Interviewer: The target is a putative gamma-glutamylcyclotransferase from Reinekea blandensis.

Target sequence: MTESTMTHVFTYGTLMDAQIMADVCQARFQSTPATLSAFRRRRVVDEPYPAITPDASETVEGLLYTDVSLDALKRLDHFEGPLYDRQIVTVIDQQGQLQTAEAYVLRPENIAQLSDELWTLDWFQEQGRSLFVNEYRGFRDR

Starting minibinder: QELSREERRRALEAFEAWADAQIAILARFLGSFSEEEARELAEDIRRSLEERFKNGESFRELYRDFSERLQEIIEENQ

The predicted pose of the binder on its target:
């Protein structure tokens, strides 16, 4: 087995919850706060989770998970599904260093599913998480 | 199916603004990458994007190539 098959993943939504990330990946990874410039984050219509799209005027705060394995990445791709494309992005870490990572960005053909409603981690943890966990529990328990 | 002419023009302008914002980050956070270098890169990228877009390349292809270029610059300068 080689170590050359790892990548960083920037998360900005439900995967910022460490337990959700661990449940999806079946592994735990180190993380640190990071910022993704020139993207906007909004809630997906009728869902407790968000998506991002390019926007030169906005910034997204999230978590950078480091050294995510290929097996975990396959699980993340399956979890995120066809609403998103996984794309290379540049984020700024807490030390002011630029880091290359991958993030799940809304596919342009799905723009009608993105609302103008702000999504925040605080709202998710207080209100949206129970809705999300019930949907995810059905997937995970299988 | 196909974007109208105006929709395509607006999409290209939005992509160019986004690319400029990404390049400006290099000048702010790479100590070896000046604002003048960022401006020169932005001009080169904008010209290339306009040509490639006119030639029918998809925004996905443009995103990928641009992102790989940024990654190379970061690796060389950080």

Designer: Every structure and binding effect discussed here is computed, and none is measured.

Interviewer: The first mutant carries A17D, F29L and R60K. What do those binder residues touch?

Designer: Ala17 grazes the target's Ala56, Phe29 rests on its Ile92, Gly96 and Leu98, and Arg60 forms salt bridges with its Asp85 and Glu109. The mutant ranks far lower. Leu29 misses Gly96 and Lys60 makes neither bridge, so lost charge pairing may contribute.

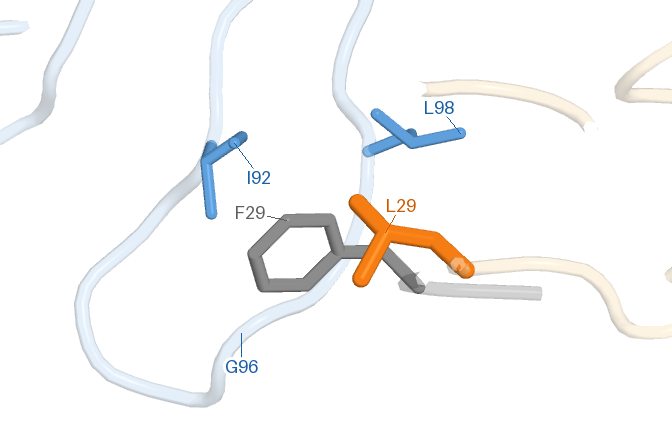
F29L beside target Ile92, Gly96 and Leu98, with the old side chain gray, the new one orange and target residues blue. These views use one predicted model apiece and draw its polar contacts as dashes; a bond that most other predictions lack is treated as absent in the text.

Interviewer: What about F29H, Q71L and Q78R?

Designer: Besides Phe29, these replace Gln71, against target Thr100, and the terminal Gln78, which touches Gln97 and hydrogen-bonds to Leu98's backbone. The combination underperforms badly in silico. His29 and Leu71 keep most of their contacts, but Arg78 finds no steady partner, perhaps freeing the binder's tail.

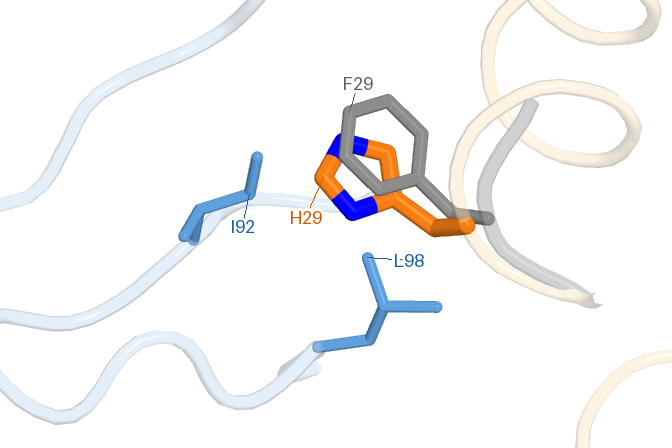
F29H near target Ile92 and Leu98, with the old binder overlaid on the new pose.

Interviewer: And A21L, F29N and S67A?

Designer: Ala21 sits against target Ala56, Phe29 against the Leu98 patch, and Ser67 hydrogen-bonds to Ile88's backbone. Binding is predicted to be weaker. The binder shifts, Asn29 reaches only Leu98, and Ala67 has no hydroxyl to make that bond. Either loss could matter.

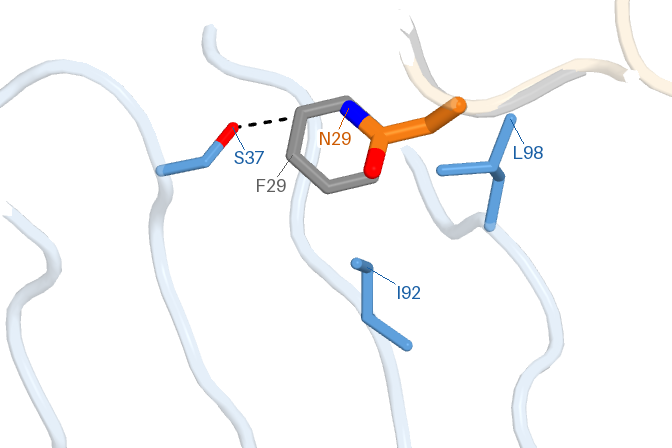
F29N near target Ser37, Ile92 and Leu98, with the old binder overlaid on the new pose.

Interviewer: How do F29Q, Y63K and L70N fare?

Designer: Phe29 covers target Ile92 and Leu98, Tyr63 leans on Pro54, and Leu70 brushes Thr90. The change is computed to be highly unfavorable, leaving no reliable binding arrangement. Making three largely nonpolar side chains strongly polar may weaken both the interface and the binder's own packing.

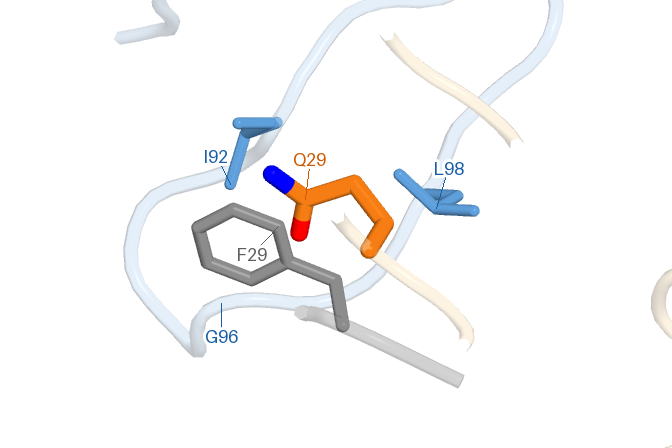
F29Q with target Ile92, Gly96 and Leu98.

Interviewer: Take Q22G, R60K and L70Y.

Designer: Gln22 hydrogen-bonds to the backbone of target Ser37, Arg60 pairs with Asp85 and Glu109, and Leu70 is marginal. This mutant ranks far lower and cannot be placed with confidence. Glycine cannot supply Gln22's bond and tends to loosen helices, though its share of the effect is unknown.

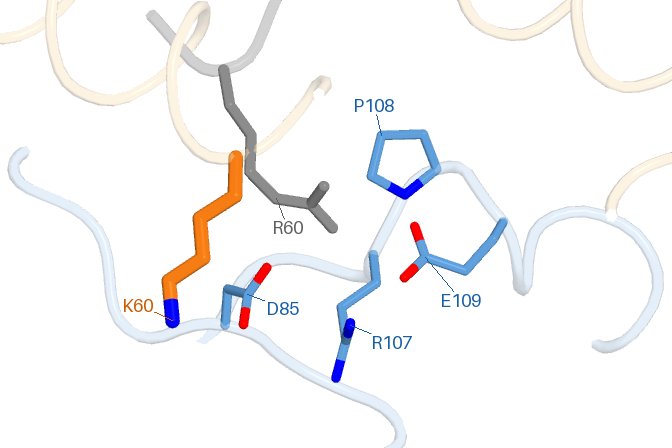
R60K with target Asp85, Arg107, Pro108 and Glu109.

Interviewer: What happens with F29V, R60H and Q78K?

Designer: These alter the ring on target Ile92, the salt bridges to Asp85 and Glu109, and the tail's bond to Leu98. They are predicted to destabilize the complex severely, and no dependable pose emerges. Histidine, shorter and mostly neutral, is probably a poor substitute for Arg60.

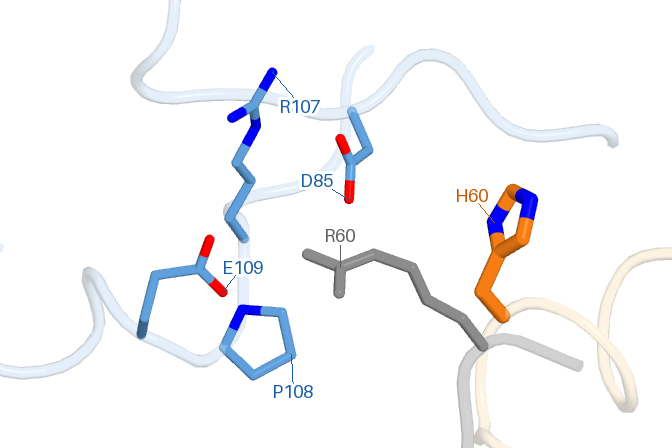
R60H near target Asp85, Arg107 and Glu109, with the mutant overlaid on the earlier pose.

Interviewer: And I25Q, L26A and L30I, on the first helix?

Designer: Ile25 lies against target Ser37, Ile92 and Leu98; Leu30 also meets Leu98, and Leu26 skims it. Predicted binding is much weaker, with the binder's position uncertain. Disturbing all three may strip too much nonpolar cover from Leu98. The starting sequence remains the working design.

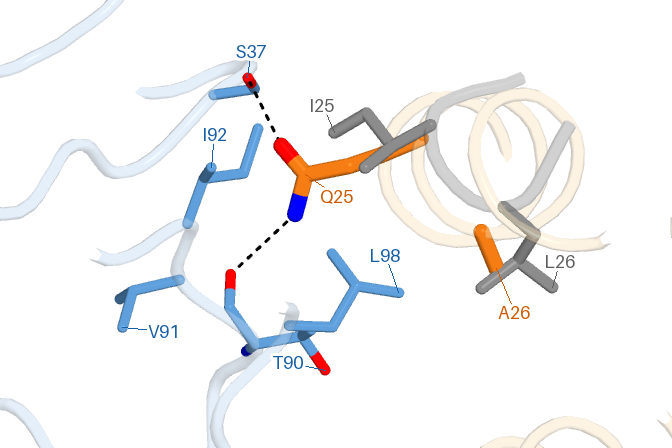
I25Q and L26A with target Ser37, Ile92 and Leu98.

Interviewer: What about A11R, A14Q and W18S?

Designer: Neither alanine has a lasting target contact, while Trp18 lies on Ala38, Phe39 and Pro54 and bonds to Ala38's backbone. The mutant outperforms the start in silico and becomes the working design. In a shifted pose, Arg11 forms salt bridges with Asp85 and Glu109, while Arg60 lets go of Asp85. Gln14 hydrogen-bonds to Gln87 and Leu106's backbone. Little Ser18 hardly touches the target, but may make room for these longer polar side chains to engage.

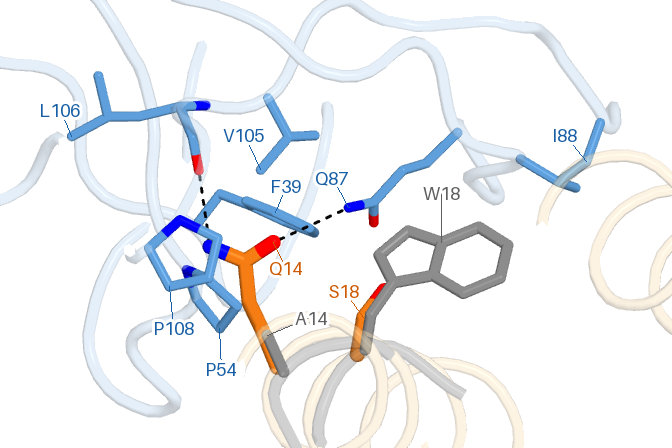
A14Q and W18S near target Phe39, Pro54, Gln87 and Leu106, with the old binder overlaid on the new pose.

Interviewer: From there, E7Q, A21L and F29H?

Designer: Glu7 touches target Glu109, Ala21 just reaches Ala38, and Phe29 rests on Ile92 and Leu98. This set is predicted to stabilize the complex, so it carries forward. Gln7 removes an acid from beside an acid, and Leu21 fills space against Ala38 and Ala56. His29 keeps the ring's packing and adds a hydrogen bond to Gly96's backbone. Leu21 and His29 both appeared in lower-ranked mutants, so pose and accompanying mutations seem to matter.

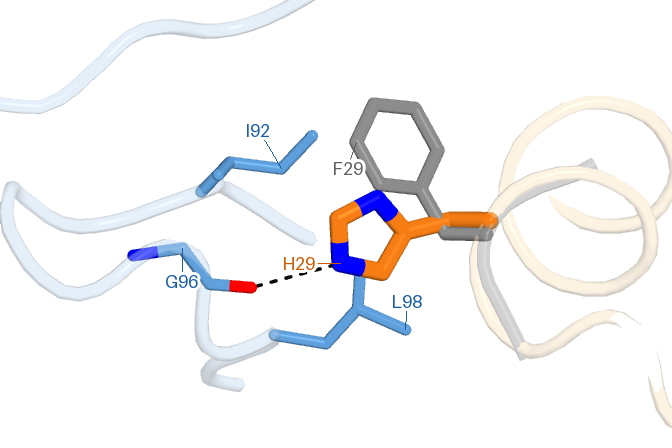
F29H with target Ile92, Gly96 and Leu98.

Interviewer: How about Y63Q, R64L and L70V?

Designer: Tyr63 now hydrogen-bonds to target Asp85 and lies along Arg86 and Gln87. Arg64 has no steady partner, and Leu70 grazes Thr90 and Thr100. The result ranks far lower. Gln63 trades Asp85 for Ile88's backbone, and the binder's Phe15 and Phe66 lose their target contacts, suggesting looser packing.

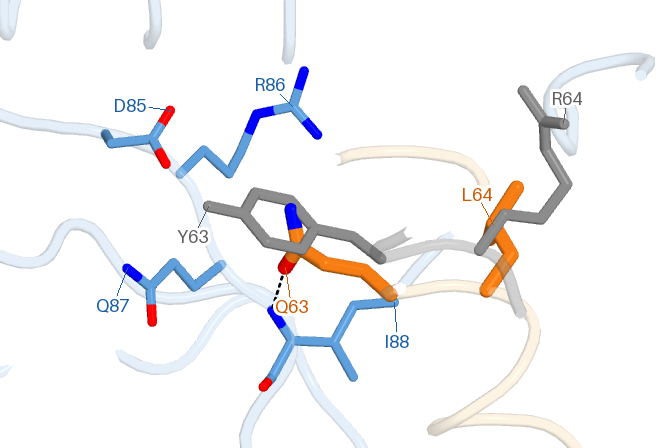
Y63Q and R64L with target Asp85, Arg86, Gln87 and Ile88.

Interviewer: And L41R, S67E and L70V?

Designer: Leu41, on the second helix, is off the interface; Ser67 touches target Ile88, and Leu70 skims the two threonines. The computed effect is strongly unfavorable, with no trustworthy pose. Contacts cannot explain it, though a charge replacing Leu41 might upset the binder's fold.

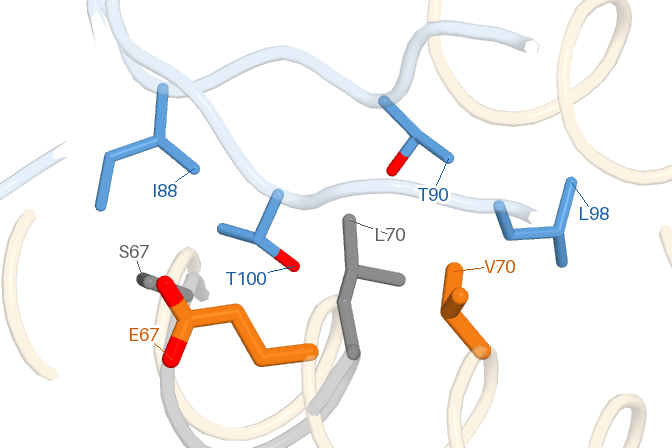
S67E and L70V with target Ile88, Thr90 and Thr100.

Interviewer: What do Q7L, L21K and H29R do?

Designer: Gln7 brushes target Glu109, Leu21 covers Ala38 and Ala56, and His29 bonds to Gly96 beside Ile92 and Leu98. The mutant is predicted to bind far more weakly, and its placement is unresolved. Two flexible, charged side chains probably suit these nonpolar spots poorly.

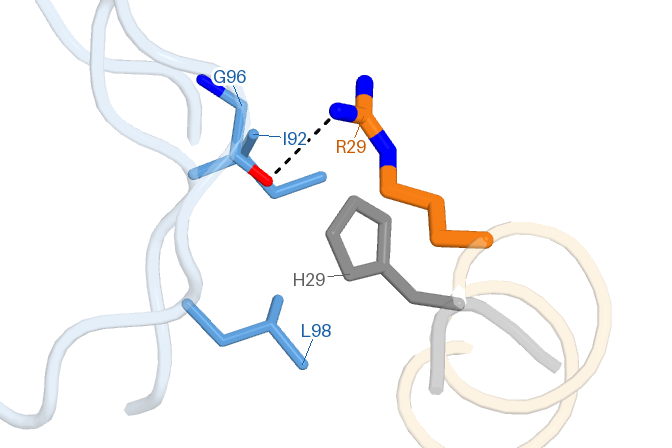
H29R with target Ile92, Gly96 and Leu98.

Interviewer: Consider R11L, L21Y and Y63N.

Designer: Arg11 and Tyr63 both hold target Asp85, and Leu21 sits on the two alanines. This one underperforms in silico. Tyr21 broadens its contact and Asn63 hydrogen-bonds to Ile88 and Glu102, but both polar links to Asp85 vanish, which may outweigh the gains.

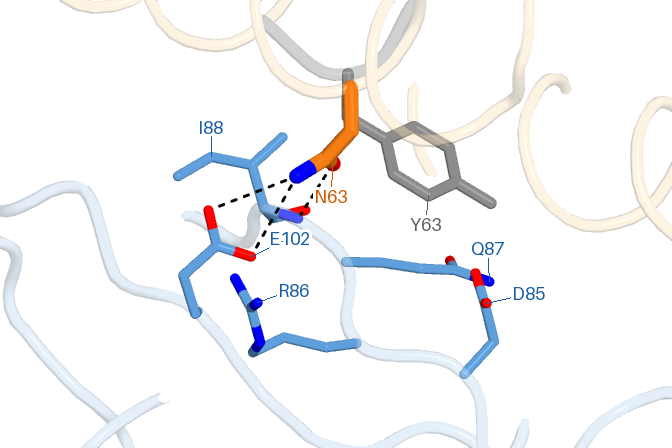
Y63N with target Asp85, Gln87, Ile88 and Glu102.

Interviewer: And R10M, S18L and Q78T?

Designer: Arg10 rests on target Pro108, Ser18 on Pro54, and Gln78 hydrogen-bonds to Gln97 and Leu98. Substantial destabilization is predicted. Met10 keeps Pro108, but Thr78 loses the tail's hold. Leu18 adds Phe39 and Gln87 while the binder's Gln14 and Phe15 each lose a contact, possibly through crowding.

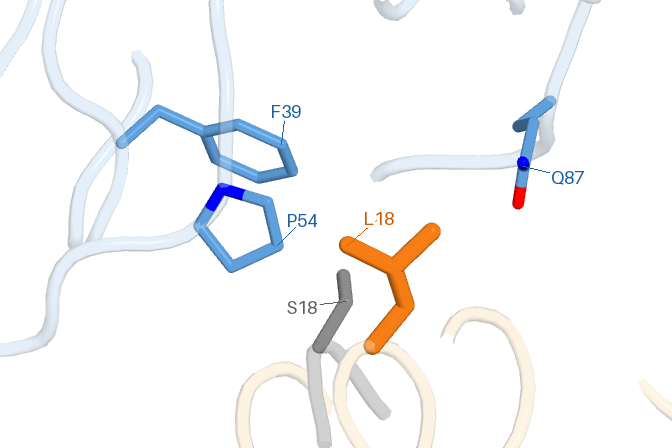
S18L with target Phe39, Pro54 and Gln87.

Interviewer: What about E6A, S18W and Y63S?

Designer: Glu6 has no steady target contact, Ser18 meets Pro54, and Tyr63 bonds to Asp85. The mutant ranks lower. Trp18 settles against Phe39, Gln87 and Val105, the pose moves, and Arg11 loses its Asp85 bridge. Bulk at 18 may displace the helix, but Ser63 also abandons Asp85, so the causes are entangled.

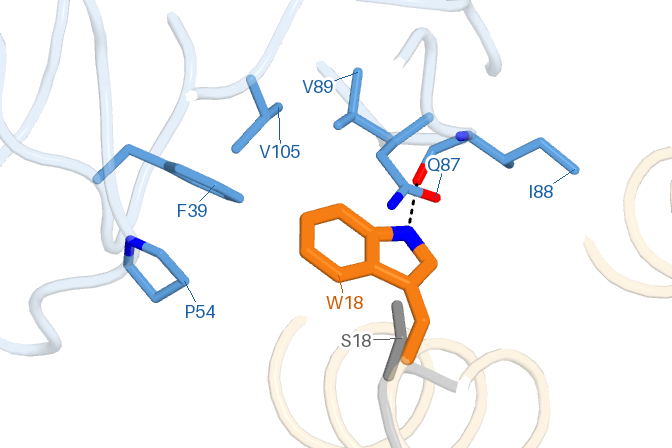
S18W near target Phe39, Gln87, Ile88 and Val105, with the old binder overlaid on the new pose.

Interviewer: How do A17L, I25A and S67E compare?

Designer: Ala17 lacks a stable partner, Ile25 touches target Ser37, and Ser67 touches Ile88. Tighter binding is predicted, making this the working design. Leu17 takes over Pro54 from Ser18, while Ala25 gives up little. Glu67 keeps Ile88 and is long enough to hydrogen-bond to Thr100, which Leu70 now also meets. These additions plausibly help, and they suggest S67E alone does not explain the earlier drop with L41R and L70V.

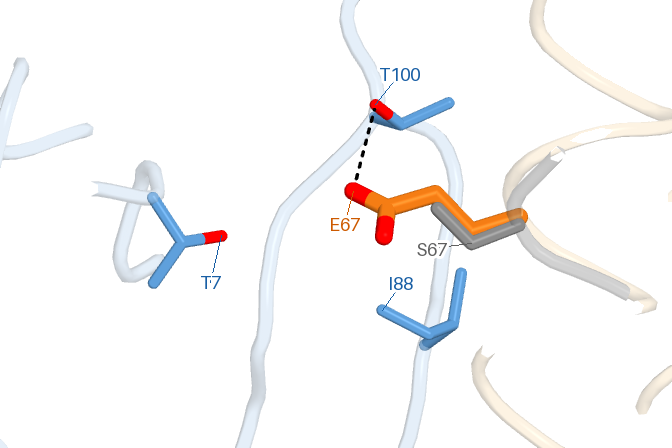
S67E with target Thr7, Ile88 and Thr100.

Interviewer: And E13A, A42G and L70V?

Designer: Glu13 and Ala42 make no steady target contact, while Leu70 lies on Thr90 and Thr100. The ranking is essentially unchanged, and the working design stays. Val70 keeps only Thr100, but Arg11 gains a bridge to Glu109, perhaps compensating. Valine seems tolerable here.

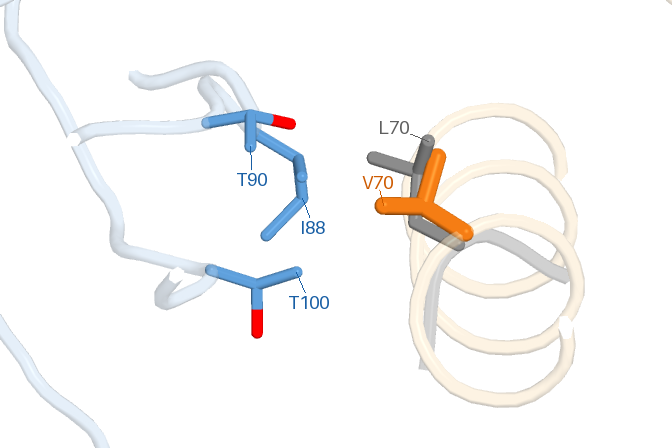
L70V with target Ile88, Thr90 and Thr100.

Interviewer: What about Y63Q, R64L and E68A?

Designer: Of these, only Tyr63 engages the target, along Asp85 to Gln87. The computed effect is about neutral, so nothing carries forward. Gln63 bonds to Ile88's backbone, and the binder's Phe59 moves onto Asp85 and Gln87, possibly covering for the missing ring. The same pair at 63 and 64 ranked far lower with L70V in the previous working design, so its cost appears to depend on context.

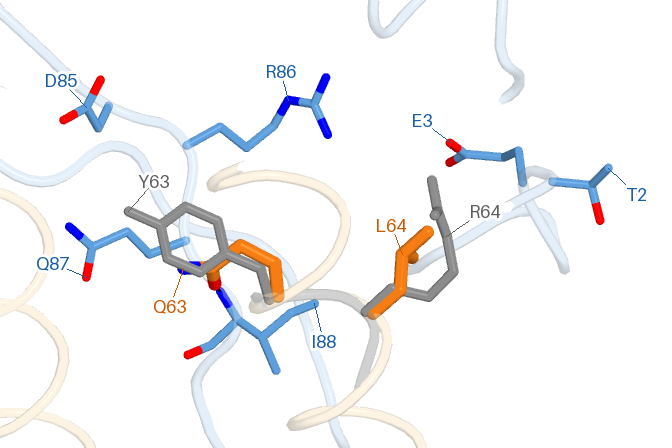
Y63Q and R64L with target Glu3, Asp85, Gln87 and Ile88.

Interviewer: Which design is best overall?

Designer: The one combining E7Q, A11R, A14Q, A17L, W18S, A21L, I25A, F29H and S67E. It ranks far above the start, with a confidently predicted interface.

Final sequence: QELSREQRRRRLEQFELSADLQIAALARHLGSFSEEEARELAEDIRRSLEERFKNGESFRELYRDFEERLQEIIEENQ

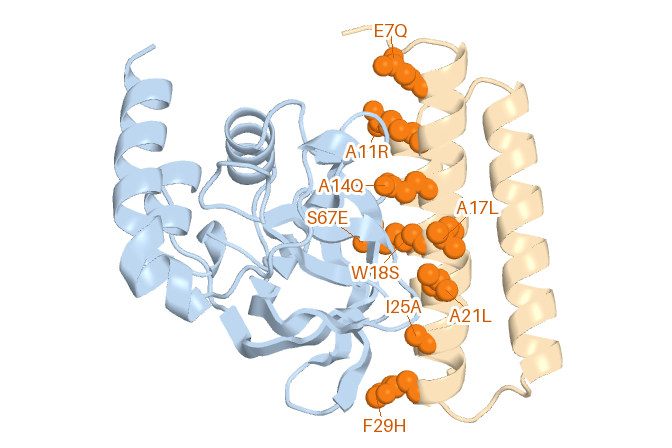
The final complex, with the target pale blue, the binder pale orange and side chains that differ from the start as orange spheres.

Interviewer: What does this target want from a binder?

Designer: Mutations always came in groups, so individual credit is inferred. On the first helix, the predictions favor Arg11 pairing with target Asp85, Gln14 bonding to Gln87 and Leu106, and a small residue at 18. They favor leucines at 17 and 21 over Pro54, Ala38 and Ala56. Around Ile92 and Leu98, they favor nonpolar Leu26 and Leu30, plus a histidine at 29 that both packs and bonds to Gly96.

On the third helix, they favor Arg60, now paired with target Glu102, and Glu67 and Gln71 bonding to Thr100. Tyrosine is the safest choice at 63, though glutamine can be tolerated. The terminal Gln78 holds Gln97 and Leu98.

The predictions argue against renewed bulk at 18, positive charges at 21 and 29, and losing both polar links to Asp85. Every mutant replacing Arg60 or Gln78 ranks far lower, even when lysine stands in for arginine.